Fitting a minibinder to a YdbL family protein

The target surface covered by this binder is mostly helical, with a short loop, and it mixes hydrophobic, polar and charged side chains. It belongs to a YdbL family protein from a Rhodospirillaceae bacterium, and the binder is a miniprotein of 89 residues. All structures and outcomes here are model predictions, untested by experiment.

Target sequence: MTMLSSDLSRRSVLALLAAVPVSIALYRPAAAQSLDEARSQGYLGERPDGYVAKHDPASPGWVDGLMVDINEQRRAKYSELAVNNGTSLEAVEIVAGEKIIENLAPGSYYMDAAGNWMQK

Starting binder: DKLKKKKKDLIQKEMIKSAIDIEEAEEDPSPKNLKNVKEAYNFLEKASKQDNLSDLGFSEKQLKIYKKAGKRAKKVVKKYPKTIKKYIQ

Predicted structure:
């Protein structure tokens, strides 16, 4: 009784703590967790306009679908921000891109303004 | 005239950044995102005391949006006072 009650309580707490990352994944779709992997492996890099692009043309096949999905989600968010803040989509894209690149982990790839690949 | 345009462009860029920071902190109030929204609130508060924004060419609609953003940023900052005090100076 006591062991079972304690185990249930501890299992529920562990599930909630594990669910905190899962809850963030629900706000950040599962593709966002795969984005962290694709960026760390060098498959995708960040453009200055706030969208991802293929850095490694020999990337696994799942990376193409991820890239399309991430860019669609980002465009929808940037469009919403632009409307809600009375500014152009392009202005939001540029500011978001600068912010994302500034915050990239060391070793991640990004494009400079000329379209050349750079590494953090 | 060119100086006014450059100043307007810089303010507009900072307003866009503030809008992004507010949204991110509302979705995920981590210490980093709360630091960013605190900075956004400081900027928006300072901007609201500038009487000359209409002279720089901001529309009344845009000024209402900026005022609303300041209220949103303030709300986020006040919601997490312990995190702000502990990690953000």
């Amino acid at each position: 009784m006591t062991m079972l009650s304690s185990d249930l309580s501890r299992r529920s707490v562990l599930a909630l703590l594990a669910a905190v990352p899962v809850s963030i994944a629900l706000y950040r779709p599962a593709a966002a967790q795969s984005l962290d992997e694709a960026r760390s492996q060098g498959y995708l890099g960040e453009r200055p306009d706030g969208y991802v692009a293929k850095h490694d043309p020999a990337s696994p096949g799942w990376v193409d679908g991820l890239m399309v999905d991430i860019n669609e989600q980002r465009r929808a968010k940037y469009s919403e921000l632009a409307v809600n803040n009375g500014t152009s989509l392009e202005a939001v894209e540029i500011v978001a891109g600068e912010k994302i690149i500034e915050n990239l982990a060391p070793g991640s790839y990004y494009m400079d303004a000329a379209g050349n690949w750079m590494q953090k | 005239d060119k100086l006014k345009k450059k100043k307007k462009d810089l303010i507009q860029k900072e307003m866009i950044k503030s809008a992004i920071d507010i949204e991110e902190a509302e979705e995920d109030p981590s210490p980093k995102n709360l630091k960013n929204v605190k900075e956004a609130y400081n900027f928006l508060e300072k901007a609201s005391k500038q009487d000359n924004l209409s002279d720089l060419g901001f529309s009344e609609k845009q000024l209402k949006i900026y005022k609303k953003a300041g209220k949103r940023a303030k709300k986020v900052v006040k919601k997490y006072p312990k995190t702000i005090k502990k990690y953000i100076q």

The binder's first helix makes most of the starting contacts. Its I16 rests on target T87, A91, V92 and V95, and its I20 on target A96 and K99, while its charged residues pair with target K77, E98 and K99. Each variant carries substitutions in the binder and is compared with the reference, the best design so far.

Problem: What follows from K to I at position 13, D to L at 21 and Q to E at 62?

Solution: Predicted binding is greatly reduced. In the reference, binder K13 and D21 form salt bridges with target E98 and K99, while binder Q62, in the fourth helix, only grazes the target. Hydrophobic replacements cannot keep those bridges, a plausible cause, but the variant has no reliable pose to inspect.

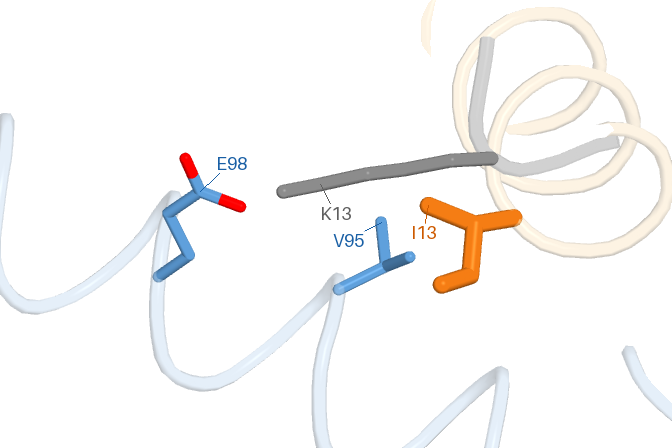
K to I at position 13 near target V95 and E98, with the old side chain gray, the new one orange and target residues blue. Throughout, dashed lines are the polar contacts of just the one model drawn; the description keeps to bonds found in a majority of the models.

Problem: How does the first helix take K to F at position 17, A to V at 19 and E to N at 23?

Solution: Predicted affinity falls sharply. Binder F17 gains packing against target V95, E98 and K99, and binder V19 against N85. However, binder N23 gives up the glutamate's bridge to target K77 and most of its contact with L81. The added packing may be poor compensation, particularly with an aromatic ring among charged groups.

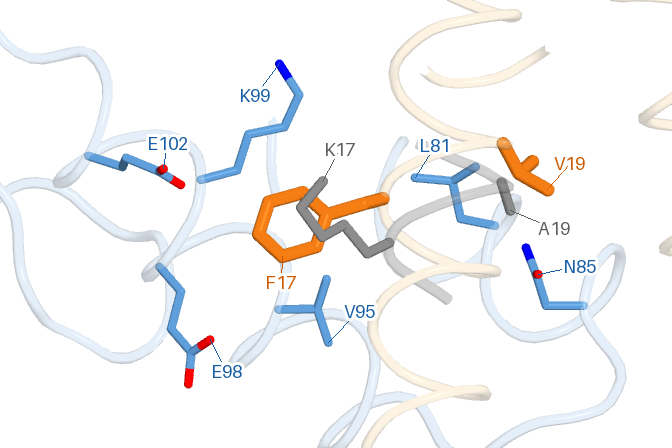
K to F at position 17 and A to V at 19, with target L81, N85, V95, E98, K99 and E102.

Problem: What about E to V at position 23, E to K at 24 and I to V at 65?

Solution: Predicted binding is much reduced, and no dependable pose emerges. The binder's two glutamates pair with target K77 and K99 in the reference, and its I65 rests on target N85. A lysine at 24 would put positive charge beside target K99, making repulsion a likely contributor.

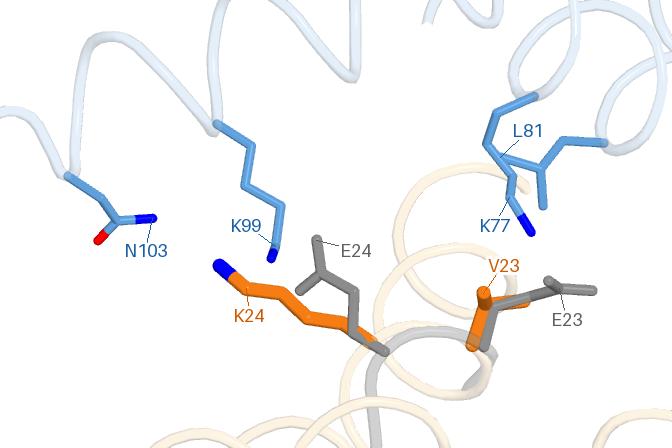
E to K at position 24 and E to V at 23, overlaid on the reference pose with target K77, L81 and K99.

Problem: What comes of I to W at position 20, E to Q at 27 and I to N at 65?

Solution: There is a large fall in predicted affinity. The tryptophan keeps target A96 and K99 and also reaches Y78 and L81. Meanwhile, neutral Q27 on the binder loses the bridge to target K77, and binder N65 only brushes N85. These losses may outweigh the ring's wider reach.

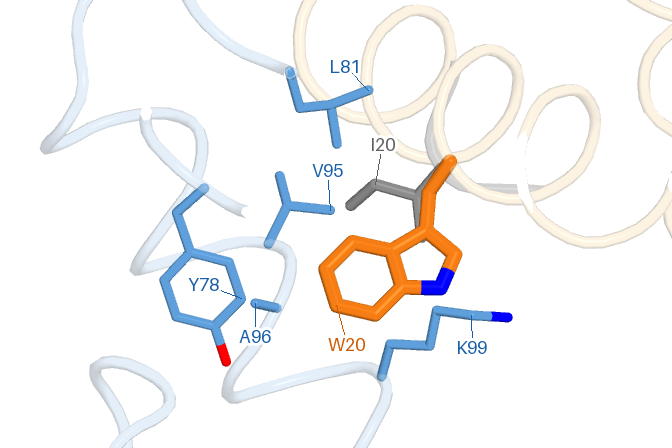
I to W at position 20, with target Y78, L81, V95, A96 and K99.

Problem: How does the binder fare with Q to E at position 12, I to L at 16 and N to T at 36?

Solution: Predicted binding is strongly reduced. The pose shifts, with binder L16 trading target T87 for N85 and binder I20 trading A96 for L81. Binder position 12 stays marginal, and 36 loses its faint touch on target K99. Leucine branches differently from isoleucine, which may unseat the helix.

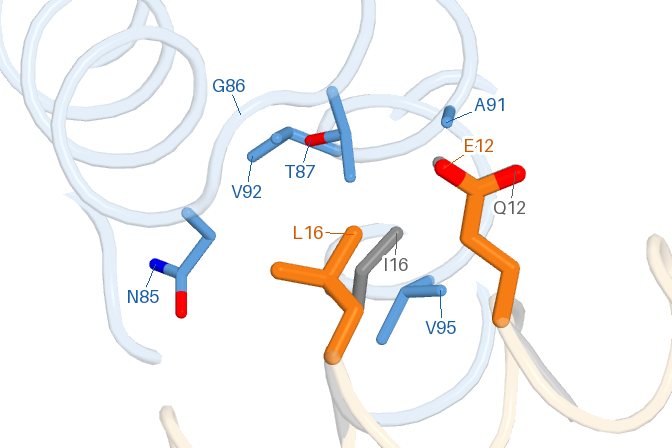
I to L at position 16 and Q to E at 12, with the old binder overlaid on the new pose near target N85, T87, V92 and V95.

Problem: What happens with E to I at position 23, E to R at 24 and E to D at 27?

Solution: Predicted affinity drops steeply, and the binder cannot be placed with confidence. All three glutamates pair with target K77 or K99 in the reference. Removing one charge, reversing another and shortening the third probably leaves a poor match for these lysines.

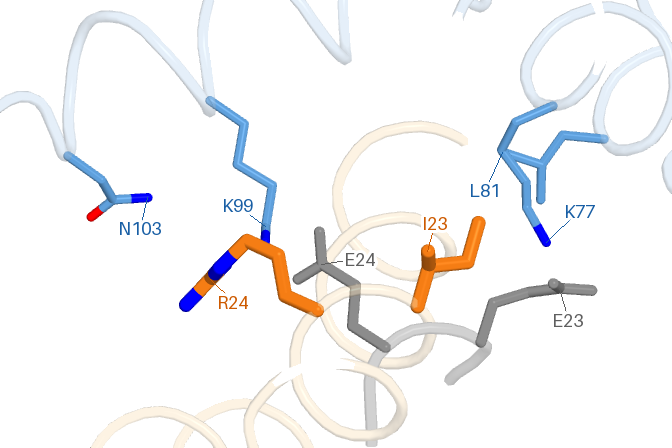
E to I at position 23 and E to R at 24, overlaid on the reference pose with target K77, L81 and K99.

Problem: And D to Q at position 21, with E to K at both 24 and 27?

Solution: Again predicted binding is greatly reduced, with no trustworthy pose. The binder acids that pair with target K99 and K77 become neutral or positive, so attraction likely gives way to repulsion.

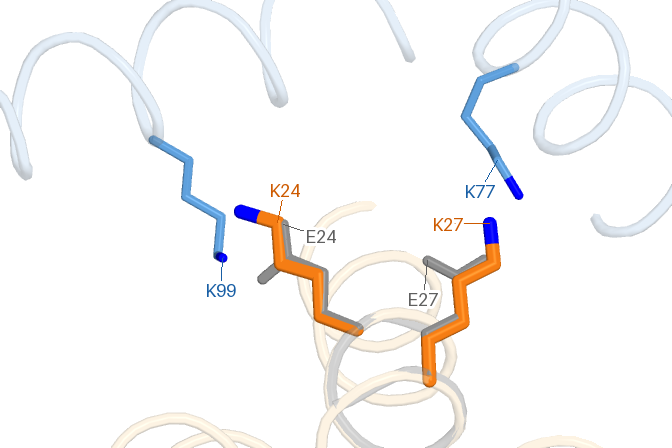
E to K at positions 27 and 24, overlaid on the reference pose with target K77 and K99.

Problem: What is the effect of A to M at position 19, E to N at 45 and S to A at 48?

Solution: Predicted affinity falls. The binder's alanine hardly reaches the target, whereas methionine lies against target N84 and N85. Binder positions 45 and 48, in the second helix, make no lasting contact before or after. The contacts do not explain the decline.

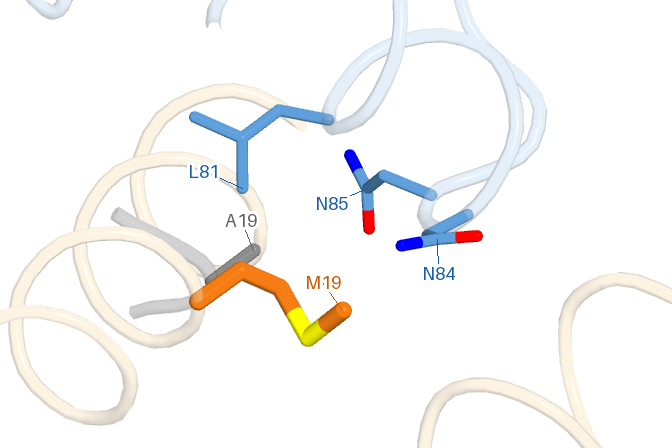
A to M at position 19, with target L81, N84 and N85.

Problem: Where do K to R at positions 13 and 17 and N to D at 36 lead?

Solution: Predicted binding is improved, and this variant becomes the reference. Binder R13 keeps the bridge to target E98. Binder R17, where lysine only skimmed V95, lies along target V95 and K99 and pairs with E102. From the second helix, binder D36 gains a bridge to target K99. Together these appear to outweigh the loss of binder I20's packing on K99 and binder E23's bridge to K77.

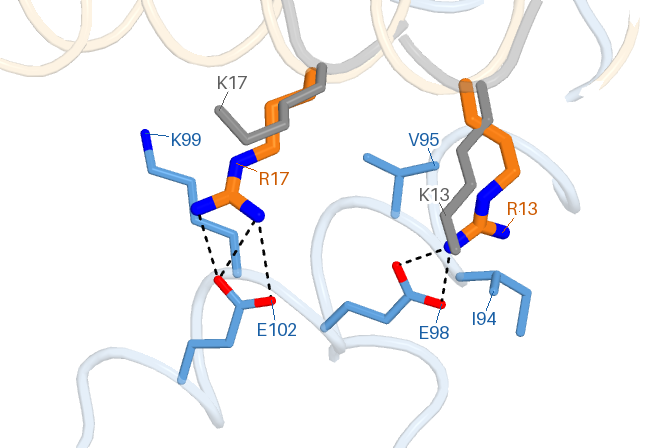
K to R at positions 17 and 13, with target V95, E98, K99 and E102.

Problem: How do Q to I at position 12, R to K at 17 and I to L at 20 compare?

Solution: Predicted affinity falls a long way. Binder K17 loses the bridge to target E102, and binder D36 loses its bridge to K99. Binder L20 adds packing on target L81 and K99, while I12 stays peripheral. The result suggests that arginine's reach matters at 17, though it is not isolated here.

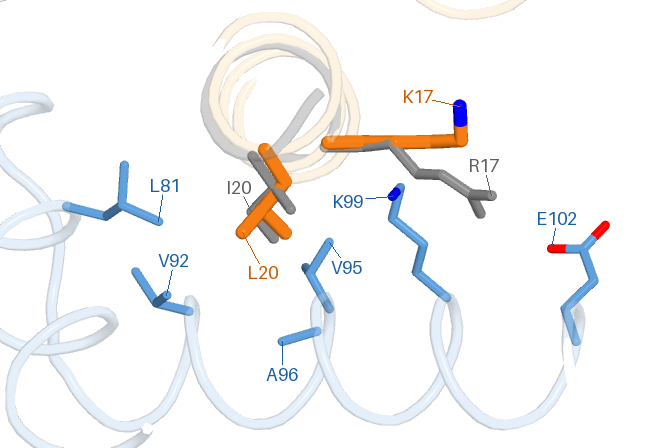
I to L at position 20 and R to K at 17, with target L81, V95, A96, K99 and E102.

Problem: What results from E to K at position 45, A to Q at 69 and R to K at 72?

Solution: Predicted binding is essentially unchanged, so the reference stays. Binder Q69 reaches from the fourth helix to hydrogen bond with target N85, which alanine cannot do, while positions 45 and 72 remain out of steady contact. The new bond brings no evident net gain.

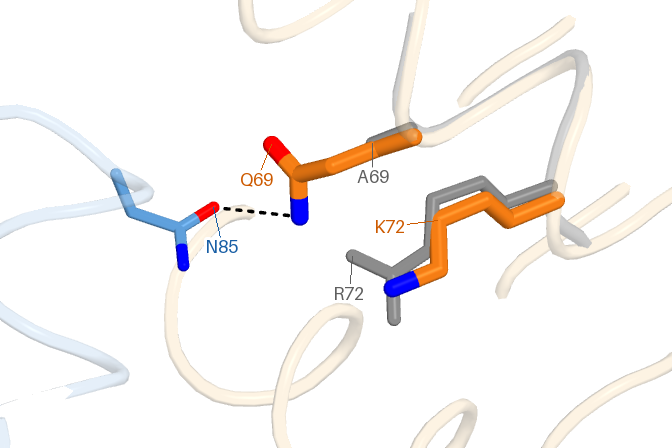
A to Q at position 69 and R to K at 72, with target N85.

Problem: What about E to V at position 23, E to D at 24 and A to Q at 69?

Solution: Predicted affinity rises, and all three substitutions enter the reference. Binder V23 keeps the packing on target L81 while removing a negative charge that now sits near target E80. Binder D24 pairs with K77 as well as K99, and Q69 again bonds to target N85. Since Q69 brought no evident gain earlier, positions 23 and 24 are the likelier source. V23 also appeared in a poor variant, but there its neighbor at 24 was lysine.

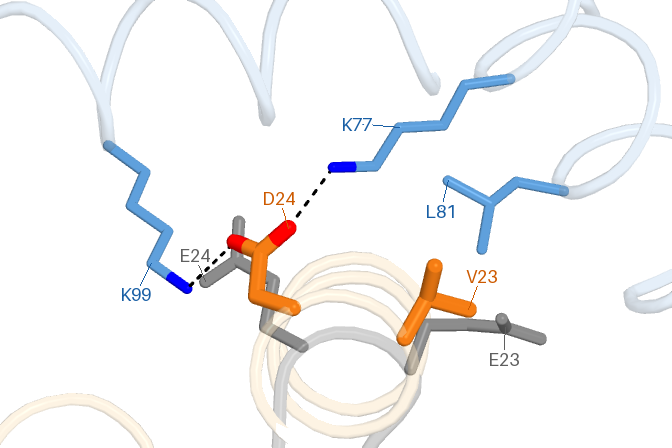
E to V at position 23 and E to D at 24, with target K77, L81 and K99.

Problem: How does the binder respond to R to F at position 13, I to V at 20 and E to Q at 27?

Solution: Predicted binding is sharply reduced. Binder F13 lies against target V95 and E98 but cannot form a salt bridge, and Q27 loses the bridge to K77. The smaller V20 loses its packing on target V95 and A96, and binder I16 leaves A91. Both charge pairing and hydrophobic fit seem to suffer.

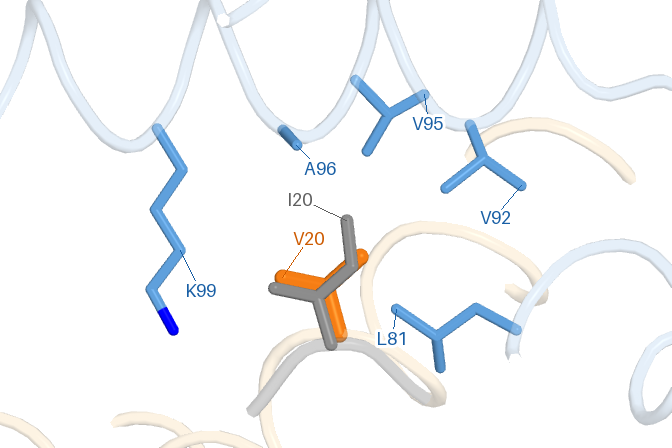
I to V at position 20, with target L81, V92, V95, A96 and K99.

Problem: What follows from A to K at position 19, D to T at 21 and K to G at 32?

Solution: The fall in predicted affinity is large. Binder K19 gains packing on target L81, but the bridges from binder positions 21 and 36 to target K99 both disappear, probably a serious cost. Binder G32 loses a faint contact with target N103, and glycine may also loosen the second helix.

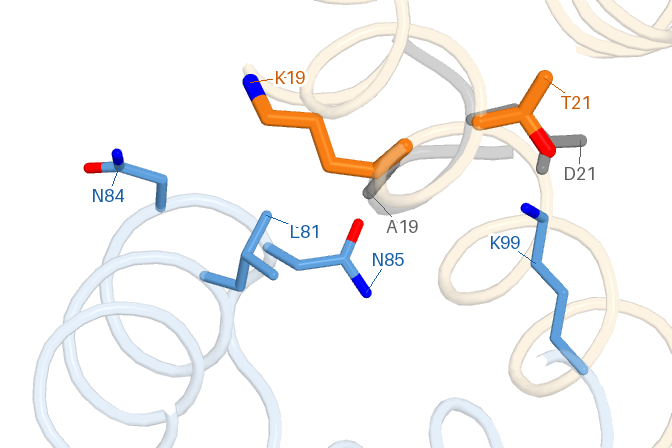
A to K at position 19 and D to T at 21, with target L81, N84, N85 and K99.

Problem: What happens with I to M at position 20, E to D at 27 and I to A at 65?

Solution: Predicted binding is reduced. Binder M20 extends its packing to target L81 and V92, but the shorter D27 and A65 scarcely reach target K77 and N85. Binder V23 also loses L81, and D36 its bridge to K99. These losses appear to outweigh methionine's gains and a new bond from binder Q62 to the backbone of target G86.

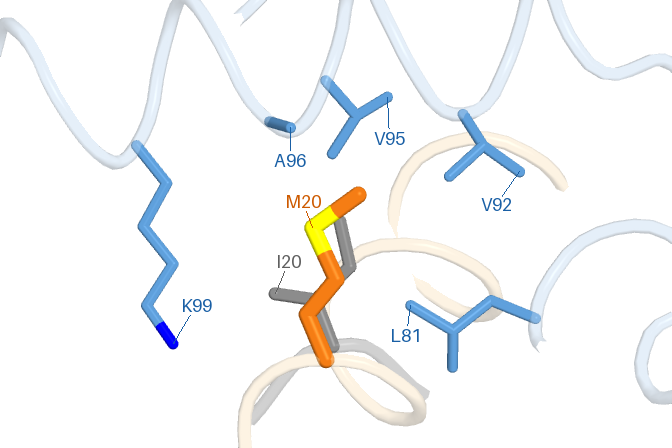
I to M at position 20, with target L81, V92, V95, A96 and K99.

Problem: What comes of I to V at position 16, A to G at 19 and I to A at 20?

Solution: Predicted affinity falls steeply. Binder V16 gains a backbone hydrogen bond to target N85 but loses A91, A20 no longer packs against V95 and A96, and D36 loses K99. The smaller side chains likely underfill the hydrophobic patch, while glycine at 19 may weaken the helix.

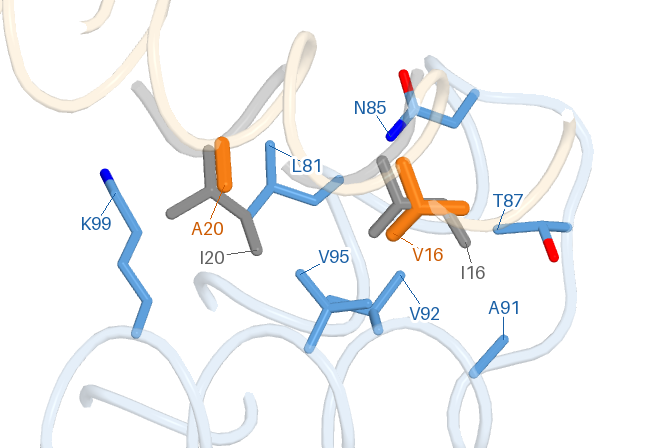
I to V at position 16 and I to A at 20, with target L81, T87, A91, V92 and V95.

The best design overall combines K to R at positions 13 and 17, E to V at 23, E to D at 24, N to D at 36 and A to Q at 69. Its predicted binding is greatly improved over the start, and its interface is modelled with confidence.

Final binder: DKLKKKKKDLIQREMIRSAIDIVDAEEDPSPKNLKDVKEAYNFLEKASKQDNLSDLGFSEKQLKIYKKQGKRAKKVVKKYPKTIKKYIQ

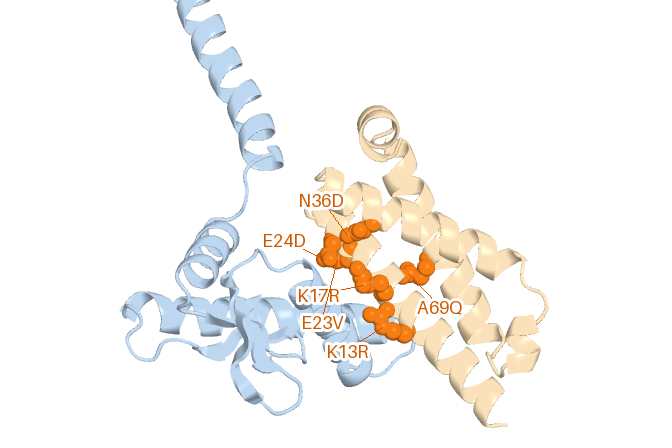
The whole final complex, with the target pale blue, the binder pale orange and side chains that differ from the start as orange spheres.

The predictions favor a hydrophobic center flanked by matched charges, although grouped substitutions leave individual contributions uncertain. Binder I16 and I20 cover target T87, A91, V92, V95 and A96, and every variant replacing either fares worse. Arginines at binder positions 13 and 17 suit target E98 and E102. Acids at binder positions 21, 24, 27 and 36 meet target K77 and K99, with the longer glutamate preferred at 27. Valine at binder position 23 suits target L81, while binder I65 and the seemingly optional Q69 meet N85.

The predictions argue against positive charges facing the target's lysines, trading their acidic partners or those of E98 and E102 for extra packing, and replacing the binder's small alanine at position 19.